Side-chain swaps in a nanobody against an ABM domain-containing protein

The surface this nanobody covers has two main parts: a helix that starts with small and aromatic side chains and continues into acidic ones, and a neighboring set of strands with exposed valines and an aspartate-rich turn. The target is an ABM domain-containing protein, and the sequence shown may be just one domain of it. All structures and binding changes here are computed predictions, and none has been measured.

Target sequence: MYLVVFRNRKRADIDSAAYAADADRMDELARAQPGFLSFKSYVADDGEVIALSEWADEAAALAWRRVAEHAEVQAKGRRDYYESYTLFAGTPGRVHRFPSEPTDGAEPADRAEPC

Starting nanobody: EVQLVESGGGLVQAGDSLRLSCTASGRTSSILVTAWFRQAPGKEREFVSVILKGGSRTDYADSVRGRFSISADSAKNTVYLQMNSLKPEDTAVYYCAVAVFVVLPLLAQEKQYSHWGQGTQVTVSS

Computed backbone of the complex, before any changes:
Amino acid sequence: MYLVVFRNRKRADIDSAAYAADADRMDELARAQPGFLSFKSYVADDGEVIALSEWADEAAALAWRRVAEHAEVQAKGRRDYYESYTLFAGTPGRVHRFPSEPTDGAEPADRAEPC
Amino acid sequence: EVQLVESGGGLVQAGDSLRLSCTASGRTSSILVTAWFRQAPGKEREFVSVILKGGSRTDYADSVRGRFSISADSAKNTVYLQMNSLKPEDTAVYYCAVAVFVVLPLLAQEKQYSHWGQGTQVTVSS
């Protein structure tokens, strides 16, 4: 699994309808990519957004980045939407899910309690 | 695309309560903020209340603060406006609106929001 976290703040002067249309298009493209697992955004009470995506592996995430970069050039205005951002990307050292998923070929390390 | 449907409007007496519902459908996972606006006859549309996704922040117009309460049921993709101690001056068409981004200074402004419902009529008689 490869995790991408996009922490950002939007500019005050962006066009709401244009951003919504661009965000919808990017969501469609991402969900269609091989190795896409999940995507969700969260907003803090101070307006900062965390966009979190999960990918099968780093290769899938990199392939998506190339698609996203081409779409951003085409959409021109998306790079101007953000006042600030930080992107975190990597393979998690540990993953623990609750409730646990059903298993037929379990990977014990992913189910062990941390020490 | 997101679609919004308001419900729960009606005719009531001064002092009564109503609860409006705004149910979202379509690409609802991208919604980060929901607000209520209202438009009385012959007046401009005005801000009523707002809630951020997750419920961590709410705000209200001064004219309704203490009487109205905004809440959400994320499992139902629904935002509620509980309106208590209704007054004739609360008579309006009430609209819900959503956006997929948040700019805190703009939360009370129409330009923050990209999708709007058709509105529901609330009439408060004396």
């Amino acid at each position: 699994m490869y995790l991408v976290v996009f922490r950002n703040r939007k500019r005050a002067d962006i066009d709401s309808a244009a951003y919504a249309a661009d965000a919808d298009r990017m969501d469609e493209l991402a969900r269609a990519q091989p190795g896409f697992l999940s995507f969700k955004s969260y907003v803090a009470d101070d307006g900062e957004v965390i966009a979190l995506s999960e990918w099968a592996d780093e290769a899938a995430a990199l392939a998506w980045r190339r698609v996203a970069e081409h779409a951003e050039v085409q959409a021109k205005g998306r790079r101007d939407y953000y006042e600030s951002y930080t992107l975190f990307a990597g393979t998690p050292g540990r993953v623990h899910r609750f409730p646990s998923e059903p298993t037929d070929g379990a990977e014990p390390a992913d189910r062990a309690e941390p020490c | 695309e997101v679609q919004l449907v308001e419900s729960g409007g009606g005719l009531v007496q001064a002092g009564d309560s109503l609860r409006l519902s705004c149910t979202a459908s379509g690409r609802t996972s991208s919604i980060l903020v929901t607000a209520w606006f209202r438009q009385a006859p012959g007046k401009e549309r005005e801000f009523v209340s707002v809630i951020l996704k997750g419920g961590s922040r709410t705000d209200y117009a001064d004219s309704v603060r203490g009487r109205f309460s905004i809440s959400a049921d994320s499992a139902k993709n629904t935002v509620y406006l509980q309106m208590n101690s209704l007054k004739p001056e609360d008579t309006a068409v009430y609209y819900c609106a959503v956006a997929v981004f948040v700019v805190l200074p703009l939360l009370a402004q129409e330009k923050q929001y990209s999708h709007w419902g058709q509105g529901t009529q609330v009439t408060v008689s004396s």

Residues are numbered sequentially along each chain, without an antibody numbering scheme. At the start, the nanobody's CDR1 reaches the acidic part of the target helix and the strands, CDR2 lies along the target's S41 to D45, and CDR3 covers the beginning of the helix and the nearby loops. Each variant carries one swap in the nanobody and is compared with the template, meaning the best design so far.

1. What does L52N do in CDR2, where the leucine rests against the target's V43 and D45? Result: The variant scores far below the template, which is kept. The model cannot place the nanobody with confidence, so there are no new contacts to read. Asparagine is close to leucine in size but polar, which suggests that V43 needs a nonpolar partner here.

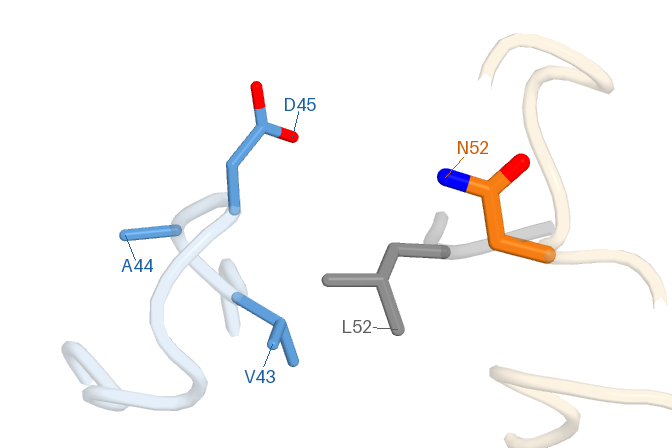
The L52N swap beside the target's V43, A44 and D45, with the old side chain in gray, the new one in orange and target residues in blue. In every panel, a dashed line is a polar contact in that particular model; the discussion ignores those that don't recur across predictions.

2. How does S29Y fare, given that this CDR1 serine only grazes the target's R31? Result: Computed binding is about the same, and the serine stays. The tyrosine lies against the target's D27 and R31 and hydrogen-bonds to both. These charged groups are probably well served by water already, so the new bonds may only replace those given up on binding.

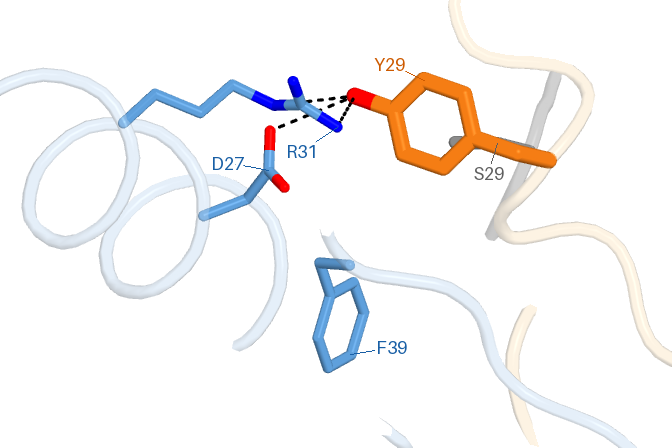
Position 29 in S29Y, with the target's D27, R31 and F39.

3. What follows from V103Q, at a CDR3 valine that sits against A12 in a target loop? Result: Predicted affinity is lower, and the swap is dropped. No reliable arrangement of the complex emerges. A compact nonpolar side chain plausibly suits the methyl group of A12 better than a longer, polar one, though the uncertain structure cannot confirm this.

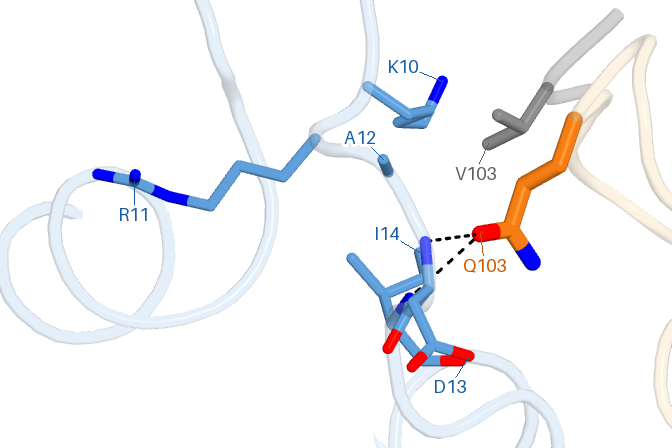
The V103Q swap next to the target's K10 to I14.

4. What happens with S30L, at a CDR1 serine that has no consistent contact with the target? Result: Computed binding goes up sharply, and this variant becomes the template. The leucine settles against A23 and D27 of the target helix, probably covering surface that serine was too small to reach. Elsewhere, the backbones of the nanobody's E1 and K111 gain hydrogen bonds to the target's D24 and S16, respectively. The nanobody's L52 loses its contact with D45, and S114 loses its backbone bond to S16, so a small repositioning may also contribute.

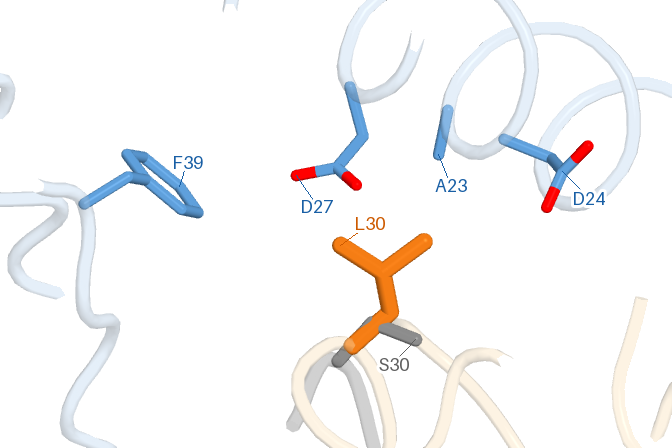
The S30L swap, shown with the target's A23, D24, D27 and F39.

5. What is the effect of Y113S, at a CDR3 tyrosine that just brushes the target's S16? Result: The swap is predicted to be severely damaging and is not kept. The placement of the nanobody becomes uncertain. So faint a contact does not explain the loss, and one possibility is that the ring supports the long CDR3 loop in its binding shape.

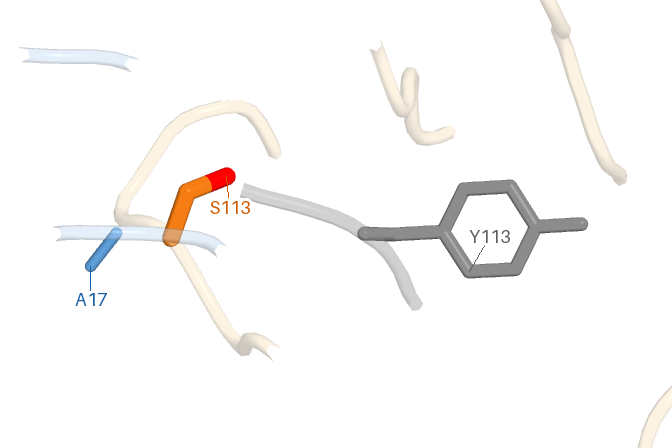
The Y113S variant laid onto the template's pose, near the target's A17.

6. How does Q112L compare, where the CDR3 glutamine hydrogen-bonds to the target's S16 through its backbone? Result: The variant is expected to be a stronger binder and takes over as the template, which now carries S30L + Q112L. The leucine keeps the backbone bond and adds no target contact, while the nanobody's S114 stops resting against S16. The contacts do not account for the gain, which might come from a more hydrophobic side chain steadying the loop.

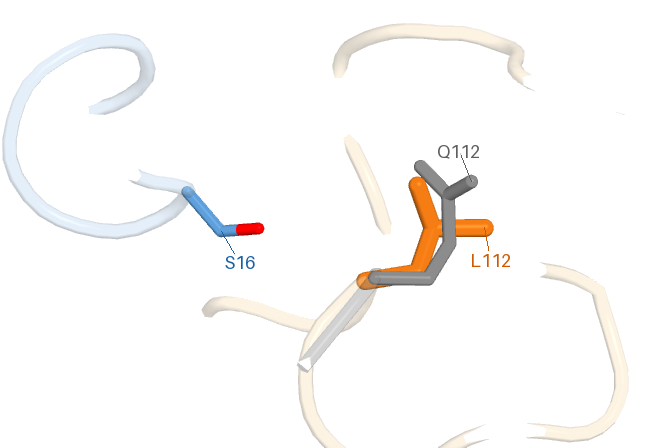
Position 112 in Q112L, beside the target's S16.

7. What does R27N change, when this CDR1 arginine lies along the target's D24, D27 and E28, forms salt bridges with both aspartates and sits near the like charge of R31? Result: The variant scores level with the template, so the arginine remains. Asparagine hydrogen-bonds to D24 and D27, and the nanobody's E1 loses its backbone bond to D24. The new bonds, along with relief from the repulsion with R31, may offset the lost salt bridges.

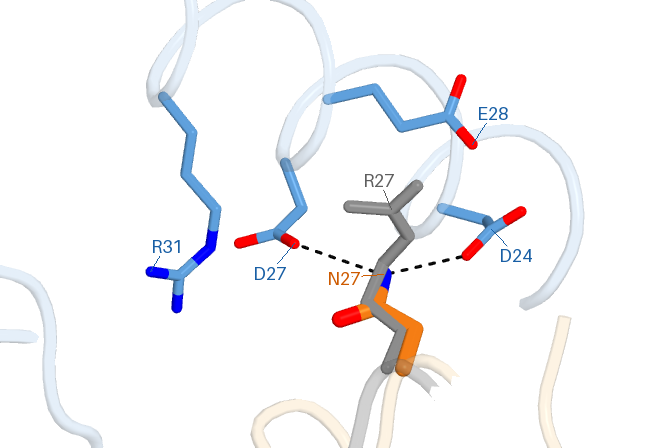
The R27N swap facing the target's D24, D27, E28 and R31.

8. What comes of H115R, at a CDR3 histidine in marginal contact with the target's A20? Result: Predicted affinity is essentially unchanged, and the template stands. The arginine finds no lasting partner on the target, although the nanobody's V103 picks up a contact with K10. Position 115 seems too peripheral for this change of length and charge to matter.

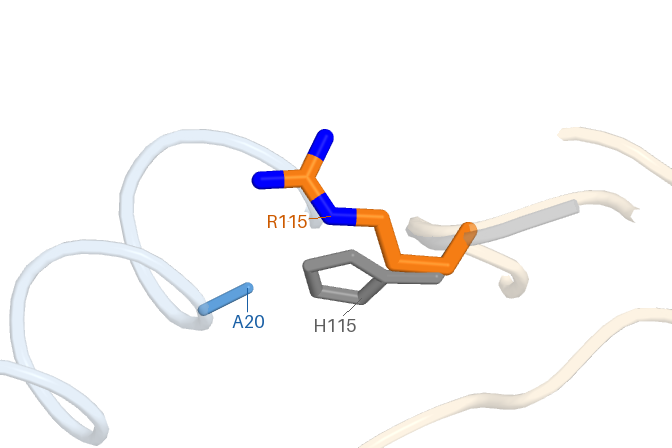
The H115R swap near the target's A20.

9. How does R57Y turn out, where the CDR2 arginine leans on the target's D45 and hydrogen-bonds to its backbone? Result: The swap is predicted to be tolerated, with no gain, and is left out. Tyrosine still lies against D45 but makes no hydrogen bond, and the nanobody's V103 again reaches the target's K10. The arginine's bond apparently contributes little, or the ring makes up for it.

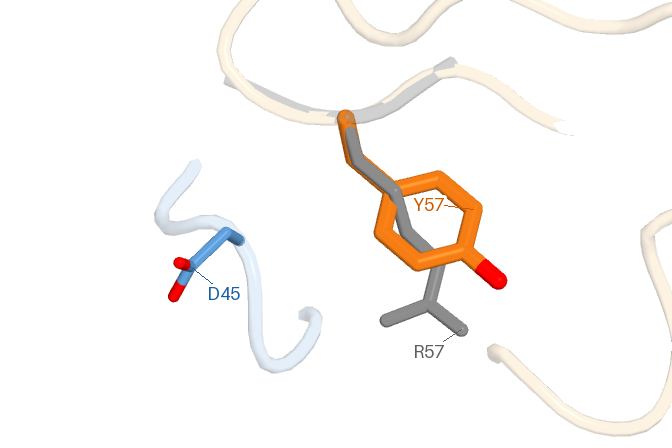
Position 57 in R57Y, with the target's D45.

10. What does L30F do, given that the template's leucine touches A23, D24 and D27 on the target helix? Result: Computed binding goes down steeply, so leucine is retained. The phenylalanine keeps D27 and reaches the target's F39, but leaves A23 and D24. The nanobody's R27 gains a salt bridge with E28 while fitting less closely against D27, and its L32 loses the target's V43. The rigid ring probably displaces CDR1 from a site where serine is too small and leucine fits.

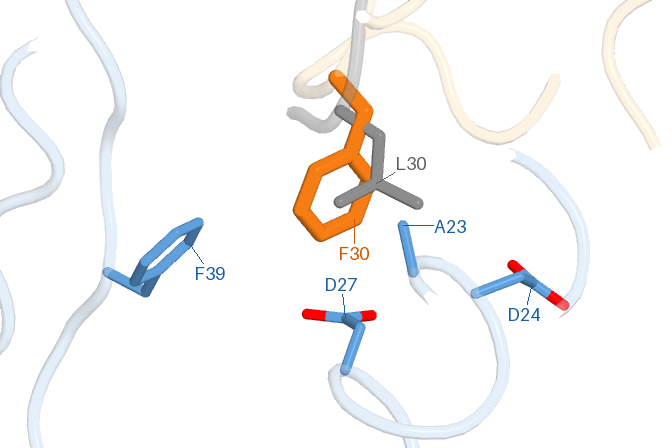
The L30F swap among the target's A23, D24, D27 and F39.

11. What happens with V100G, at a CDR3 valine that meets Y19 and A20 of the target helix? Result: The variant scores about the same as the template and is not adopted. Glycine keeps only a faint contact with Y19, and a backbone hydrogen bond to the target's S16 passes from the nanobody's K111 to S114. The valine's contacts may be worth less than they appear, or a more flexible loop may compensate.

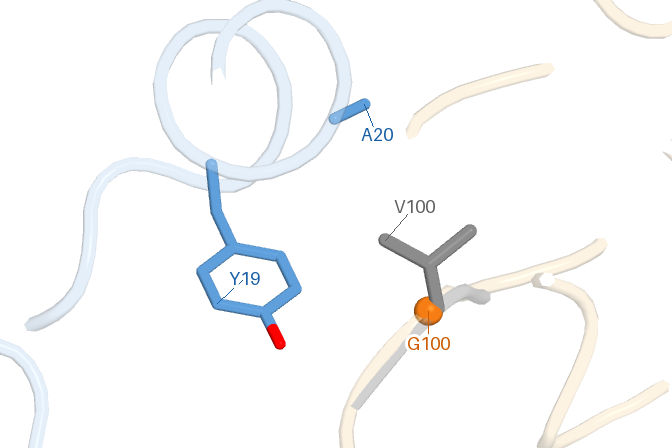
The V100G swap opposite the target's Y19 and A20.

12. How does F101M fare, where the CDR3 phenylalanine nestles among the target's K10, I14, S16 and Y19? Result: This variant is expected to be a weaker binder, and phenylalanine stays. Methionine touches the same residues, and the nanobody's V102 gains the target's V49. However, L30 loses the target's A23, and L112 loses its backbone bond to S16. A flat, rigid ring likely fills this site and anchors the loop better than a flexible chain.

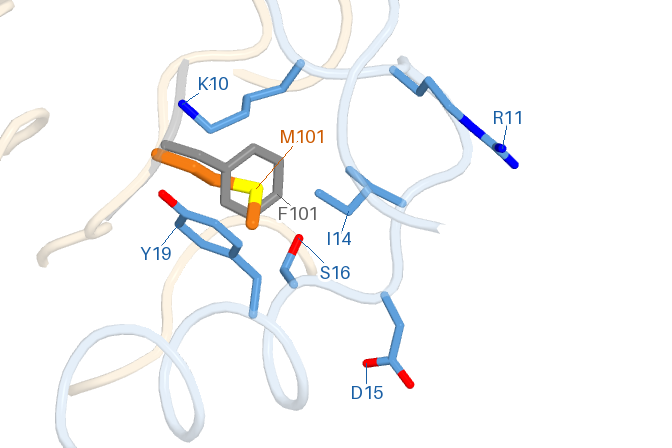
Position 101 in F101M, with target residues including K10, I14, S16 and Y19.

13. What is the effect of S56I, when this CDR2 serine hydrogen-bonds to the backbone of the target's V43 and touches D45? Result: Computed binding holds about steady, and the template is unchanged. Isoleucine cannot make the serine's hydrogen bond and only skims D45. This suggests that the bond adds little and that the extra bulk finds nothing useful to cover.

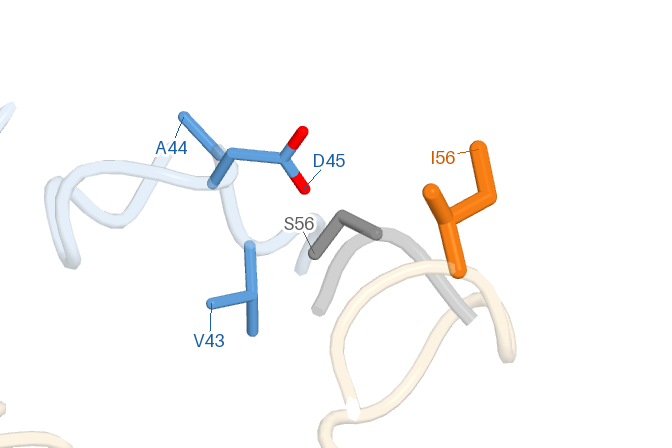
The S56I swap alongside the target's V43, A44 and D45.

14. What follows from R57W, which replaces the arginine that lies against the target's D45 and bonds to its backbone? Result: Predicted affinity is neither clearly higher nor lower, so arginine is kept. Tryptophan rests on D45 without the hydrogen bond. The nanobody's S56 loses its hold on V43 and D45, while V103 gains the target's K10. As with tyrosine, a ring seems to serve about as well as arginine beside this turn.

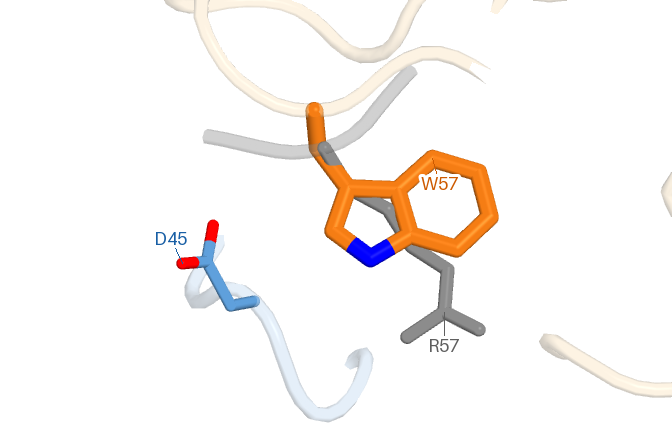
The R57W swap next to the target's D45.

15. How does L112Y compare, where the leucine's link to the target is a backbone hydrogen bond to S16? Result: The swap is predicted to be tolerated but offers no advantage, and leucine remains. The backbone bond persists, and the nanobody's V102 and V103 gain contacts with the target's V49 and K10, respectively. Glutamine, leucine and tyrosine all make that bond, so the preference for the latter two may reflect how hydrophobic bulk supports the loop.

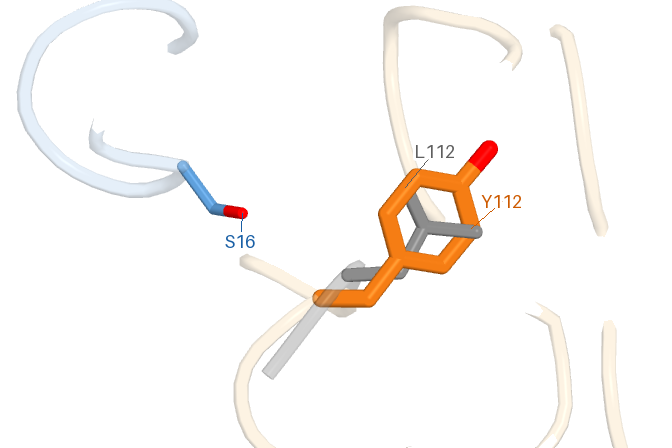
Position 112 in L112Y, beside the target's S16.

16. What does S56G do, at the serine that bonds to the backbone of the target's V43 and lies against D45? Result: The variant scores on a par with the template, which is retained. Glycine gives up the hydrogen bond and hardly reaches D45, while the nanobody's V103 adds a contact with the target's K10. Since both glycine and isoleucine are accepted, this side chain appears to matter little.

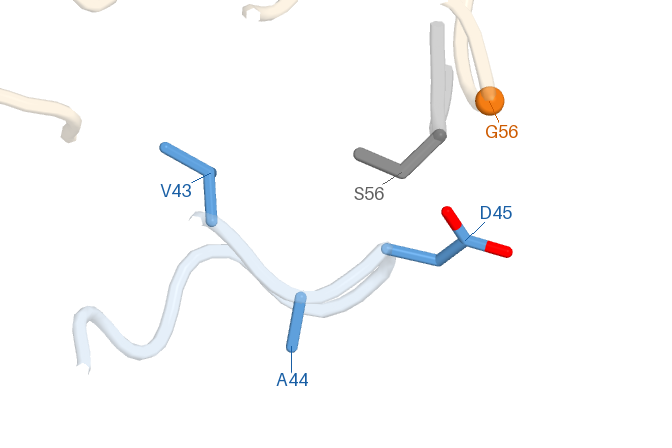
The S56G swap, shown with the target's V43, A44 and D45.

The best design overall carries S30L + Q112L. It scores far above the starting nanobody, and its interface is modelled with confidence.

Final nanobody: EVQLVESGGGLVQAGDSLRLSCTASGRTSLILVTAWFRQAPGKEREFVSVILKGGSRTDYADSVRGRFSISADSAKNTVYLQMNSLKPEDTAVYYCAVAVFVVLPLLAQEKLYSHWGQGTQVTVSS

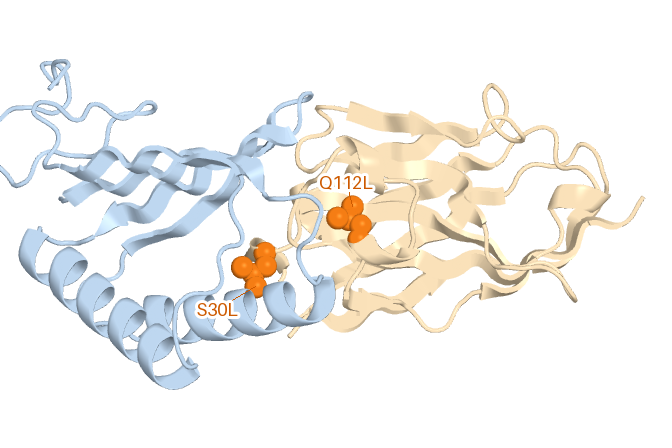
The whole final complex, with the target in pale blue, the nanobody in pale orange and the side chains changed by S30L + Q112L as orange spheres.

What does this target want from a binder? The predictions favor well-fitted nonpolar side chains at a few nanobody positions: leucine at 30 against the target's A23, D24 and D27, leucine at 52 against V43, phenylalanine at 101 among K10, I14, S16 and Y19, and valine at 103 against A12. They also favor leucine or tyrosine at 112 and tyrosine at 113, possibly as support for CDR3. The nanobody's L32, K53, V102 and L104 contact the target's strands and turn as well, but their preferences are untested.

The swaps tried at nanobody positions 27, 29, 56, 57, 100 and 115 leave predicted affinity about where it was, even when hydrogen bonds or salt bridges come and go. The changes that the predictions disfavor are a polar amide at 52 or 103, a small serine or a bulky phenylalanine at 30, and loss of the aromatic ring at 101 or 113.